Interviewer: What is the target, and where is its site?

Designer: It is a bacterial M23 family metallopeptidase, possibly a single domain of it. The site consists mostly of loops, with a few strand residues. All structures here are computed, and every change in binding is a prediction, not a measurement.

Interviewer: The target sequence is: MKTIRFRFLLTFAALFLLSCSSTNPSADVVFSTVNIAPDCNNSTFNYSNEKGCDGKTYPNPVHSPYVIPFPPGTNFKTGLTNCSSSYHGVQYPDRYAFDFNVNEGTNFYASRGGVIAYVKEDQSSQGGGSGNWVVINHLDNTFGIYLHSPKNGIAVKEGDTIQKGDLLGITGRSGLAGYPHLHFIVTQNDYRWPYDAIPITFKNIIPADVIVKSYSSYKACNY

The starting design, a 63-residue minibinder, is: MKEKDMTVEQAAEKFAKDDVLDGIRSVLMDDDDSEEEKAEKIAERIASARRLYDLYLEFFKQH

Folding the sequences together gives this model.
């Protein structure tokens, strides 16, 4: 009977409202032990000398000096990544860059250690170009470049010695950023546009993808 | 695609559109947001389209 479905739905809804006397959900959400960092299982990488869009070979992630630029245990999502579209396409200097989609004001950390080669942090969020950015000289003719911090959002200065995992600053949307994210690039020979980006891999990523996919969910593991 | 075959205006339109679509896709991937919060963020991404176009236009005029 048609009235049975109507009475059933109303009875179910009313019962649901009455049983919501518990002060849940706040208590169970507070058990956010989600920051417990898992150990990496490097045997799950299926590395086969994968090639990038310009023919360069991705390095074996088991031996990579690069870590995800967030603390172990962090869950994150990617935007555009290597050899994808827009400025991440094969014809552009940023072809191997990674967009990490995180809330504005999220701390970001050194993927690899070195010496701070350059800091720009004076641009407002309304500016164009690369915006604010920080550069680590890895001392092997490669550079790590971290873009889109807000004005005064960099926590380090030029000449500082940096270890992997050290705080560099906070995420923002300065420059050519339509939304808050971290734009991370490794280049060879130079860090000034138009630089030459190189393919890299992350040793501490779950799932264990050699080539980090666009619009995908990942977790940082212990390194 | 052959961006060198585009006018400055065509390139600016393409990049601004691609960035808006990237931003929308990023919102749809966020498991922590309600459907109402997603709709508000998507509207904000679309509303940024003119600003992004103007910024890309200036960039391509200089490069």
């Amino acid at each position: 009977m048609k009235t049975i479905r109507f009475r059933f739905l109303l009875t179910f809804a009313a019962l649901f409202l009455l049983s919501c006397s518990s002060t849940n959900p706040s208590a169970d959400v507070v058990f956010s032990t989600v920051n417990i960092a898992p150990d990496c299982n490097n045997s799950t990488f299926n590395y086969s000398n994968e090639k990038g869009c310009d023919g360069k070979t991705y390095p074996n992630p088991v031996h990579s000096p690069y870590v995800i630029p967030f603390p172990p245990g962090t869950n994150f999502k990617t935007g555009l990544t290597n050899c994808s579209s827009s400025y991440h396409g094969v014809q552009y200097p940023d072809r191997y860059a990674f967009d990490f989609n995180v809330n504005e004001g999220t701390n970001f950390y050194a993927s690899r250690g070195g010496v701070i080669a350059y800091v720009k942090e004076d641009q407002s969020s309304q500016g164009g170009g690369s915006g604010n950015w920080v550069v680590i000289n890895h001392l092997d003719n490669t550079f790590g470049i971290y873009l889109h911090s807000p004005k005064n959002g960099i926590a380090v200065k030029e000449g500082d010695t940096i270890q992997k995992g050290d705080l560099l600053g906070i995420t923002g949307r300065s420059g050519l950023a339509g939304y808050p994210h971290l734009h991370f690039i490794v280049t060879q020979n130079d860090y000034r546009w138009p630089y030459d980006a190189i393919p890299i891999t992350f040793k501490n990523i779950i799932p264990a993808d050699v080539i980090v996919k666009s619009y995908s969910s990942y977790k940082a593991c212990n390194y | 695609m052959k961006e060198k075959d585009m006018t400055v205006e065509q390139a600016a339109e393409k990049f601004a559109k691609d960035d808006v679509l990237d931003g929308i896709r990023s919102v749809l991937m966020d498991d922590d947001d309600s459907e109402e919060e997603k709709a508000e963020k998507i509207a904000e991404r679309i509303a940024s389209a003119r600003r992004l176009y103007d910024l890309y236009l200036e960039f391509f005029k200089q490069h």

Each trial is compared with the template, the best design so far. What comes of changing the binder's aspartate 30 to tyrosine and phenylalanine 59 to lysine?

Designer: Asp30 lies in a loop and Phe59 in helix 2. The starting design cannot be placed reliably on the target, so neither has known partners. Predicted affinity is about unchanged, and the placement stays uncertain.

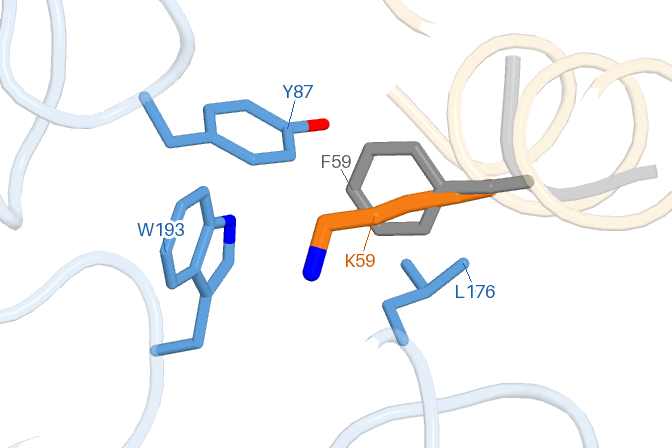
Phenylalanine 59 to lysine near the target's Tyr87, Leu176 and Trp193, with the old side chain gray, the new one orange and target residues blue. Only one of the repeated predictions is pictured each time, with dashes for its possible hydrogen bonds; the discussion ignores those that don't recur across predictions.

Interviewer: And arginine 45 to proline with serine 48 to arginine?

Designer: Both are in helix 2, without dependable contacts. Predicted affinity falls. Proline may disrupt the helix, but the pose remains unresolved and neither substitution is isolated.

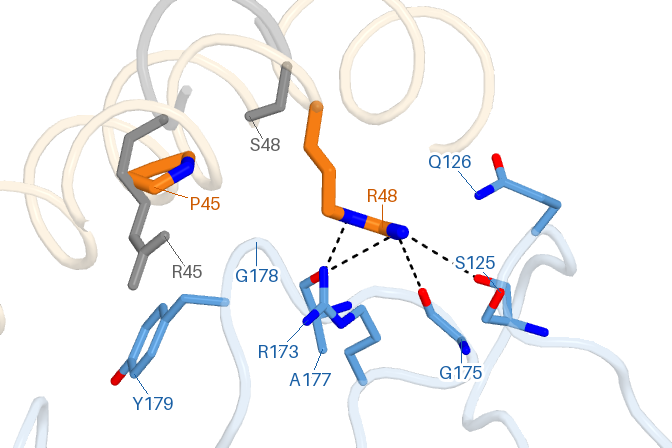
Arginine 45 to proline and serine 48 to arginine, with the target's Gln126, Arg173 and Tyr179.

Interviewer: What about glutamate 44 to arginine?

Designer: Glu44, also in helix 2, has no established partner. Reversing its charge is predicted to be damaging, though there is still no trustworthy pose to explain why.

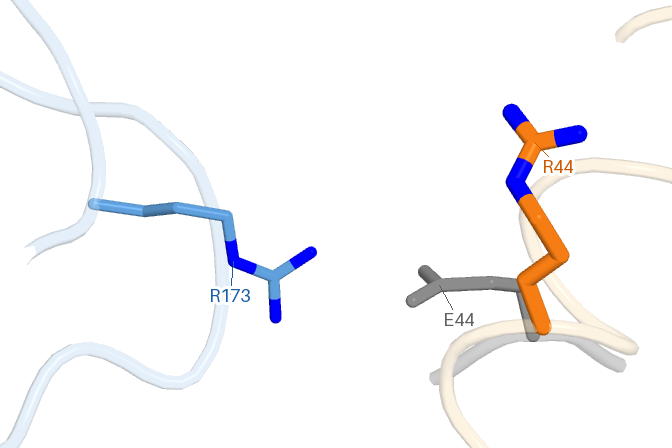
Glutamate 44 to arginine, with the target's Arg173.

Interviewer: Glutamate 3 to aspartate?

Designer: Glu3 is in the opening loop, its contacts also uncertain. Shortening it is predicted to be tolerated. Asp3 only grazes the target's Tyr92, and the starting design remains the template.

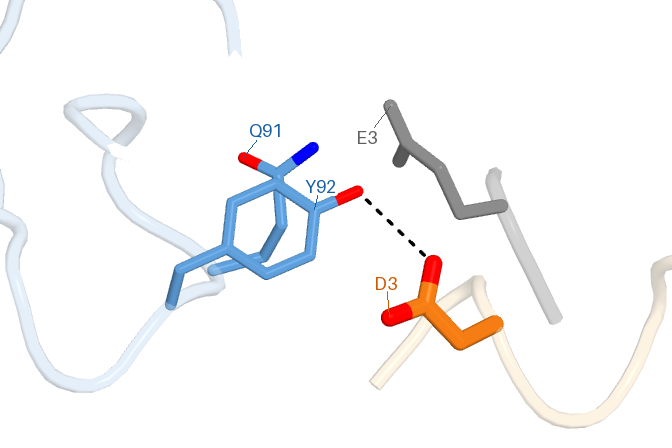
Glutamate 3 to aspartate, with the target's Gln91 and Tyr92.

Interviewer: How does tyrosine 56 to tryptophan fare?

Designer: Tyr56 sits in helix 2, again without assignable contacts. The result is a large predicted gain, and this becomes the template. Trp56 rests against the target's Tyr87 and Leu176. Its broader ring probably covers that hydrophobic patch well enough to anchor the binder.

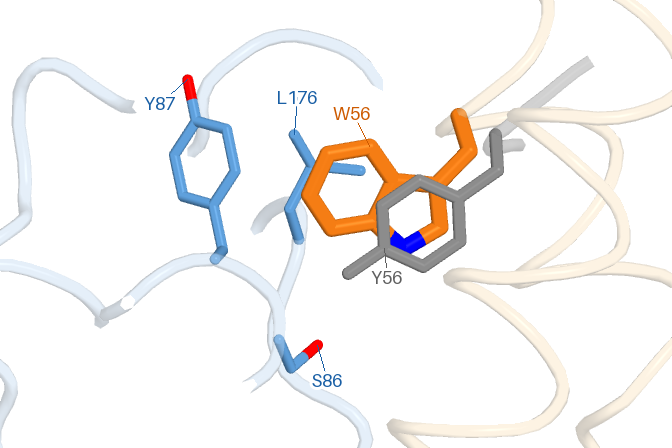
Tyrosine 56 to tryptophan, with the target's Ser86, Tyr87 and Leu176.

Interviewer: And methionine 29 to glutamine?

Designer: Met29, in helix 1, lies against the target's Lys77 and Tyr215. The substitution is predicted to stabilize the complex and is carried forward. Gln29 keeps the Lys77 contact and hydrogen-bonds to the target's Asn101 and Thr78 backbone, so an amide seems to suit these polar groups. Elsewhere, the binder's Asp22 leaves the target's Tyr179, and its Arg51 moves away from the like-charged target Arg173.

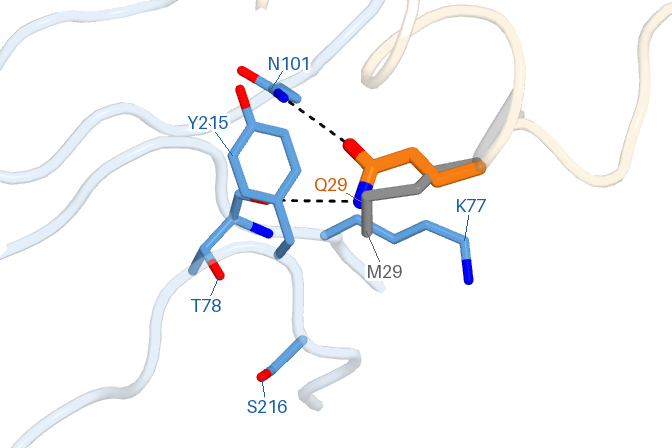
Methionine 29 to glutamine, with the old binder overlaid on the new pose, near the target's Lys77, Thr78 and Asn101.

Interviewer: What of glutamine 29 to asparagine with alanine 39 to leucine?

Designer: Gln29 makes the bonds just described, while Ala39 in helix 2 has no lasting target contact. Predicted affinity is lower. Asn29 loses those bonds and forms a backbone hydrogen bond with Lys77, while the binder's Asp22 regains Tyr179 but nears the target's negative Asp99. Asparagine may be too short, although Leu39, which stays off the target, could contribute.

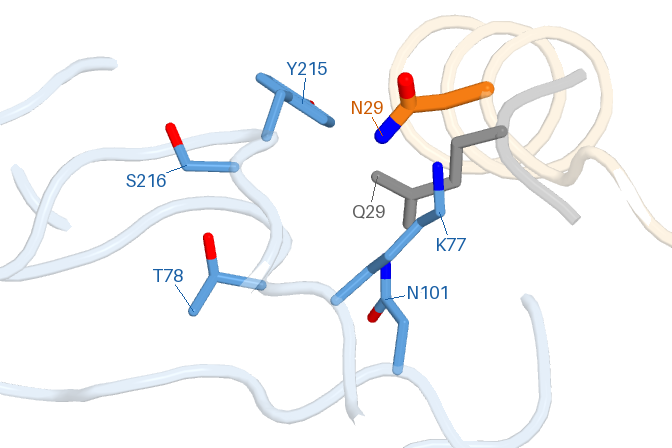
Glutamine 29 to asparagine, with the target's Lys77, Thr78 and Asn101.

Interviewer: Alanine 11 to leucine together with aspartate 22 to glutamine?

Designer: Both are in helix 1. Ala11 has no regular target partner. Asp22 touches the target's Leu80 and Tyr215, hydrogen-bonding to the latter. The pair is predicted to be advantageous, and both enter the template. The pose shifts: Gln22 lies against Leu80 and Tyr179, and the binder's Leu55 reaches the target's Leu176, though Arg51 again approaches Arg173. A neutral side chain may suit these greasy neighbours better, but Leu11, while off the interface, could act through the binder's fold.

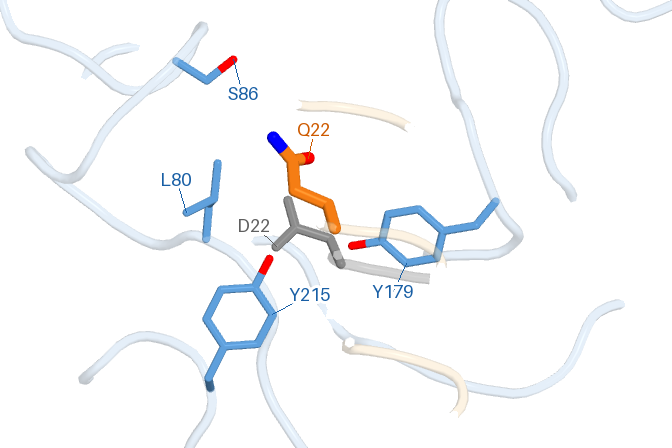
Aspartate 22 to glutamine, with the target's Leu80, Tyr179 and Tyr215.

Interviewer: What happens with glutamine 29 to methionine in this template?

Designer: Gln29 still meets Lys77, Thr78 and Asn101. Predicted affinity holds roughly steady, so glutamine stays. Met29 trades the hydrogen bonds for packing against Tyr215. Glutamine's earlier advantage apparently depends on the rest of the design.

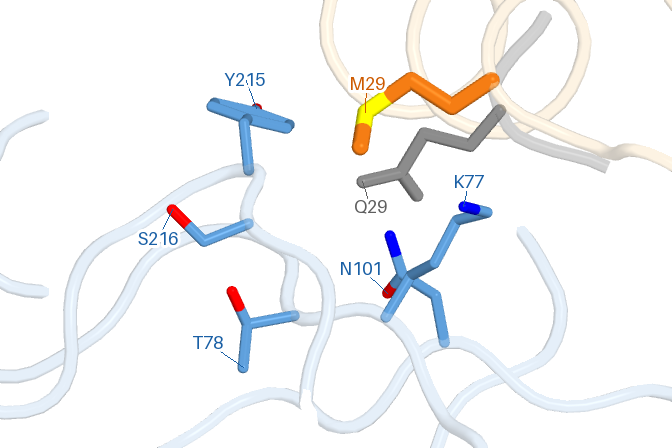
Glutamine 29 to methionine, with the target's Lys77, Asn101 and Tyr215.

Interviewer: And glycine 23 to methionine?

Designer: Gly23, in helix 1, just brushes the target's Tyr179. Predicted affinity falls sharply. Met23 presses against the target's Gly178 and Tyr179, while the binder's Asp18 loses its hydrogen bond to the target's Ser86, and Arg45 and Arg51 draw away from Arg173. The added bulk probably wedges the surfaces apart.

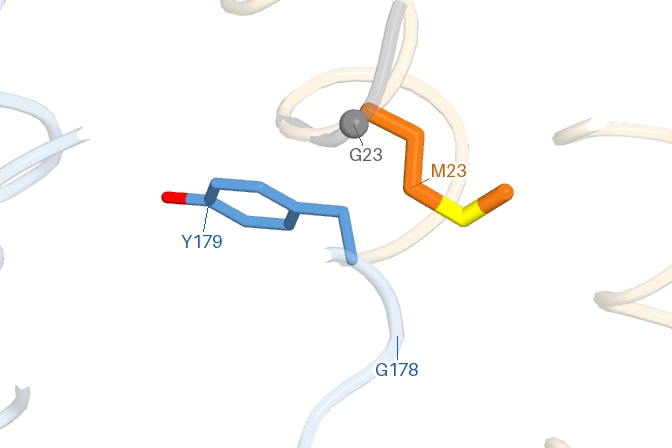
Glycine 23 to methionine, with the target's Gly178 and Tyr179.

Interviewer: Glutamate 35 to aspartate with leucine 52 to asparagine?

Designer: Both belong to helix 2. Glu35 has no persistent target contact, and Leu52 rests on Gly178. There is little predicted change, and the template stands. Asp35 stays clear, Asn52 hardly reaches Gly178, and Leu55 loses its packing. Compensation may come from the binder's Asp19 settling on Gly178 and Arg51 hydrogen-bonding to the target backbone at Ser125 and Arg173.

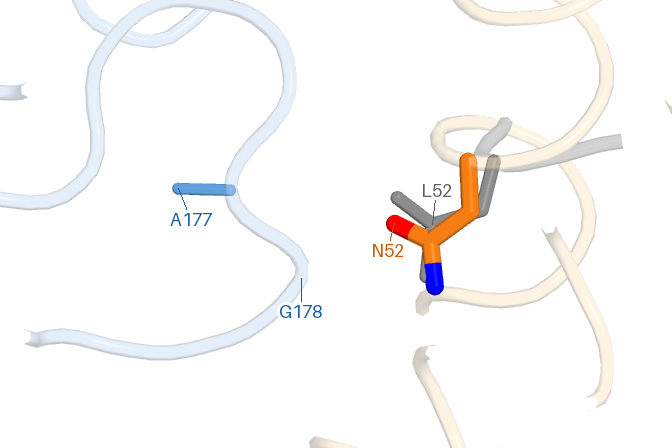
Leucine 52 to asparagine, with the target's Ala177 and Gly178.

Interviewer: How about arginine 25 to methionine with arginine 45 to lysine?

Designer: Arg25, in helix 1, leans on Tyr215. Arg45 lies against Tyr179, near the positive Arg173. The pair is predicted to destabilize the complex greatly. Met25 still touches Tyr215, but Lys45 loses Tyr179 while keeping the unfavorable charge pairing. Arginine's flat end may suit that ring better, though the charge removed at 25 could also matter.

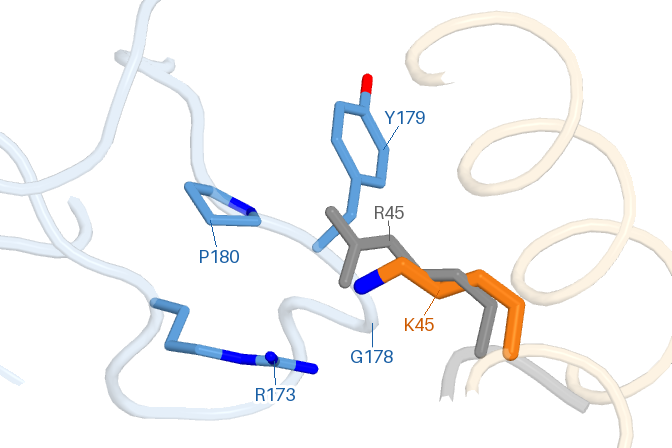
Arginine 45 to lysine, with the target's Arg173 and Tyr179.

Interviewer: And arginine 25 to lysine with leucine 28 to phenylalanine?

Designer: Arg25 has its Tyr215 contact, while Leu28, in the same helix, has no stable target partner. Predicted affinity is much the same, and neither is kept. Lys25 still meets Tyr215, and Phe28 stays off the target. Arginine itself seems dispensable at 25, but whether a positive charge is needed remains open.

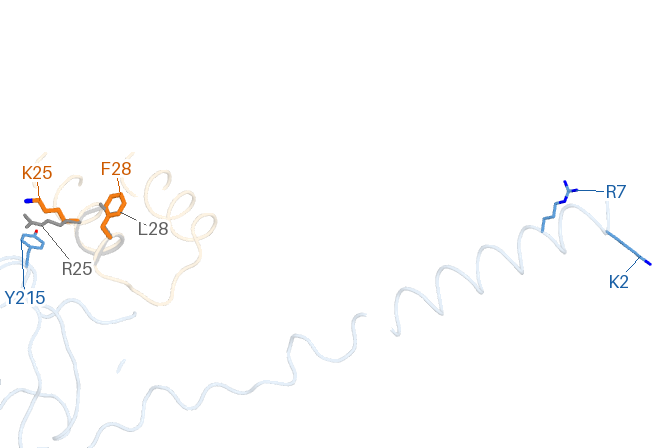
Arginine 25 to lysine and leucine 28 to phenylalanine, with the target's Lys2, Arg7 and Tyr215.

Interviewer: Leucine 55 to glutamine?

Designer: Leu55, in helix 2, contacts the target's Gly127 and Leu176. The substitution is predicted to be tolerated, leaving the template unchanged. Gln55 lies along the target's Gly127 and Gly128 and hydrogen-bonds to its Gln126 backbone. Glycines leave backbone accessible, so a polar bond plausibly replaces the hydrophobic contact.

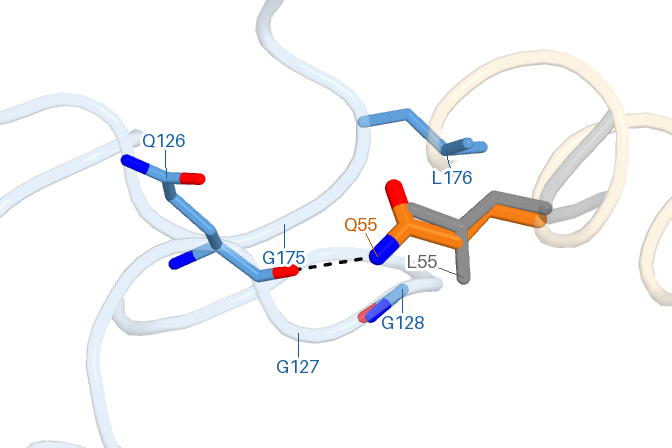
Leucine 55 to glutamine, with the target's Gln126, Gly127, Gly128 and Leu176.

Interviewer: What does glutamate 35 to tryptophan do?

Designer: Glu35 sits outside the interface. There is no appreciable predicted gain or loss, and it is not adopted. Trp35 finds no consistent partner either, which is probably why its size matters little.

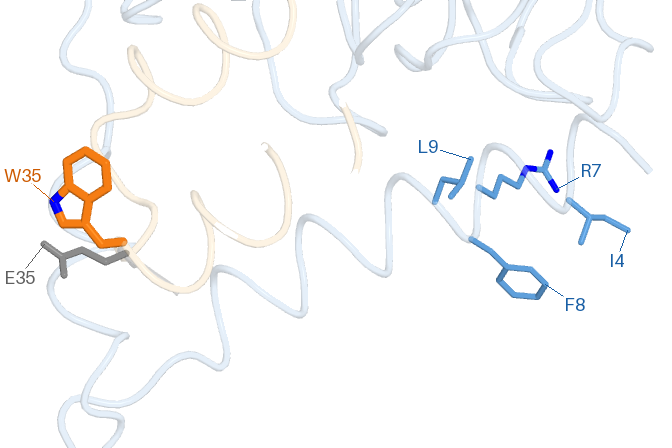
Glutamate 35 to tryptophan, with the target's Ile4, Arg7, Phe8 and Leu9.

Interviewer: And aspartate 18 to alanine with leucine 55 to isoleucine?

Designer: Asp18, in helix 1, touches and hydrogen-bonds to Ser86, while Leu55 meets Gly127 and Leu176. This brings a large predicted loss. The pose shifts, Ala18 scarcely reaches Ser86, Ile55 contacts Gly128 and Leu176, and the binder's Phe59 loses Leu176. Since position 55 accepts glutamine, the missing Ser86 bond is a likely cause, but isoleucine's branching could also disturb the helix.

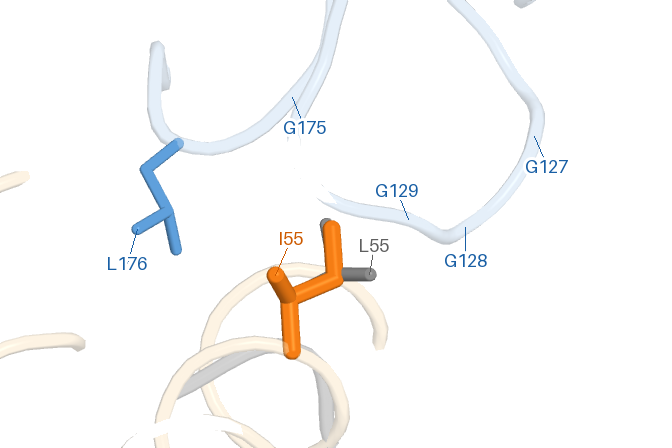
Leucine 55 to isoleucine, with the old binder overlaid on the new pose, near the target's Gly127, Gly128 and Leu176.

Interviewer: Which design is best overall?

Designer: The one carrying tyrosine 56 to tryptophan, methionine 29 to glutamine, alanine 11 to leucine and aspartate 22 to glutamine. Its predicted affinity is far higher than the starting design's, and its interface is modelled with confidence. Its sequence is: MKEKDMTVEQLAEKFAKDDVLQGIRSVLQDDDDSEEEKAEKIAERIASARRLYDLWLEFFKQH

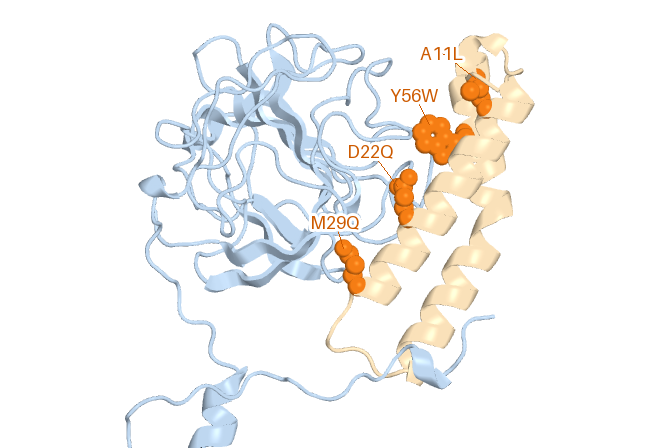
The final complex, with the target pale blue, the binder pale orange and side chains that differ from the start as orange spheres.

Interviewer: So what does this target want from a binder?

Designer: Above all, the predictions favor tryptophan at binder position 56, against the target's Tyr87 and Leu176. Aromatic binder residues surround it in the model: Phe59 shares that patch and reaches Trp193, while Phe15 covers Ser86, Tyr87 and Tyr92.

Along helix 1, they favor aspartate at 18 for the target's Ser86, glutamine at 22 against Leu80 and Tyr179, and glutamine or methionine at 29 beside Lys77. In helix 2, they favor keeping Arg45 on Tyr179, and Glu44, whose salt bridge to Arg173 may explain why reversing its charge is predicted to hurt. The evidence for 18, 22 and 45 comes from paired substitutions, so it is less certain. Positions 35 and 52 appear permissive, and 55 accepts leucine or glutamine.

The predictions argue against bulk at 23, where glycine leaves room for the target's Gly178 and Tyr179, against arginine at 44 and, more tentatively, against a shorter side chain at 29 or proline within helix 2.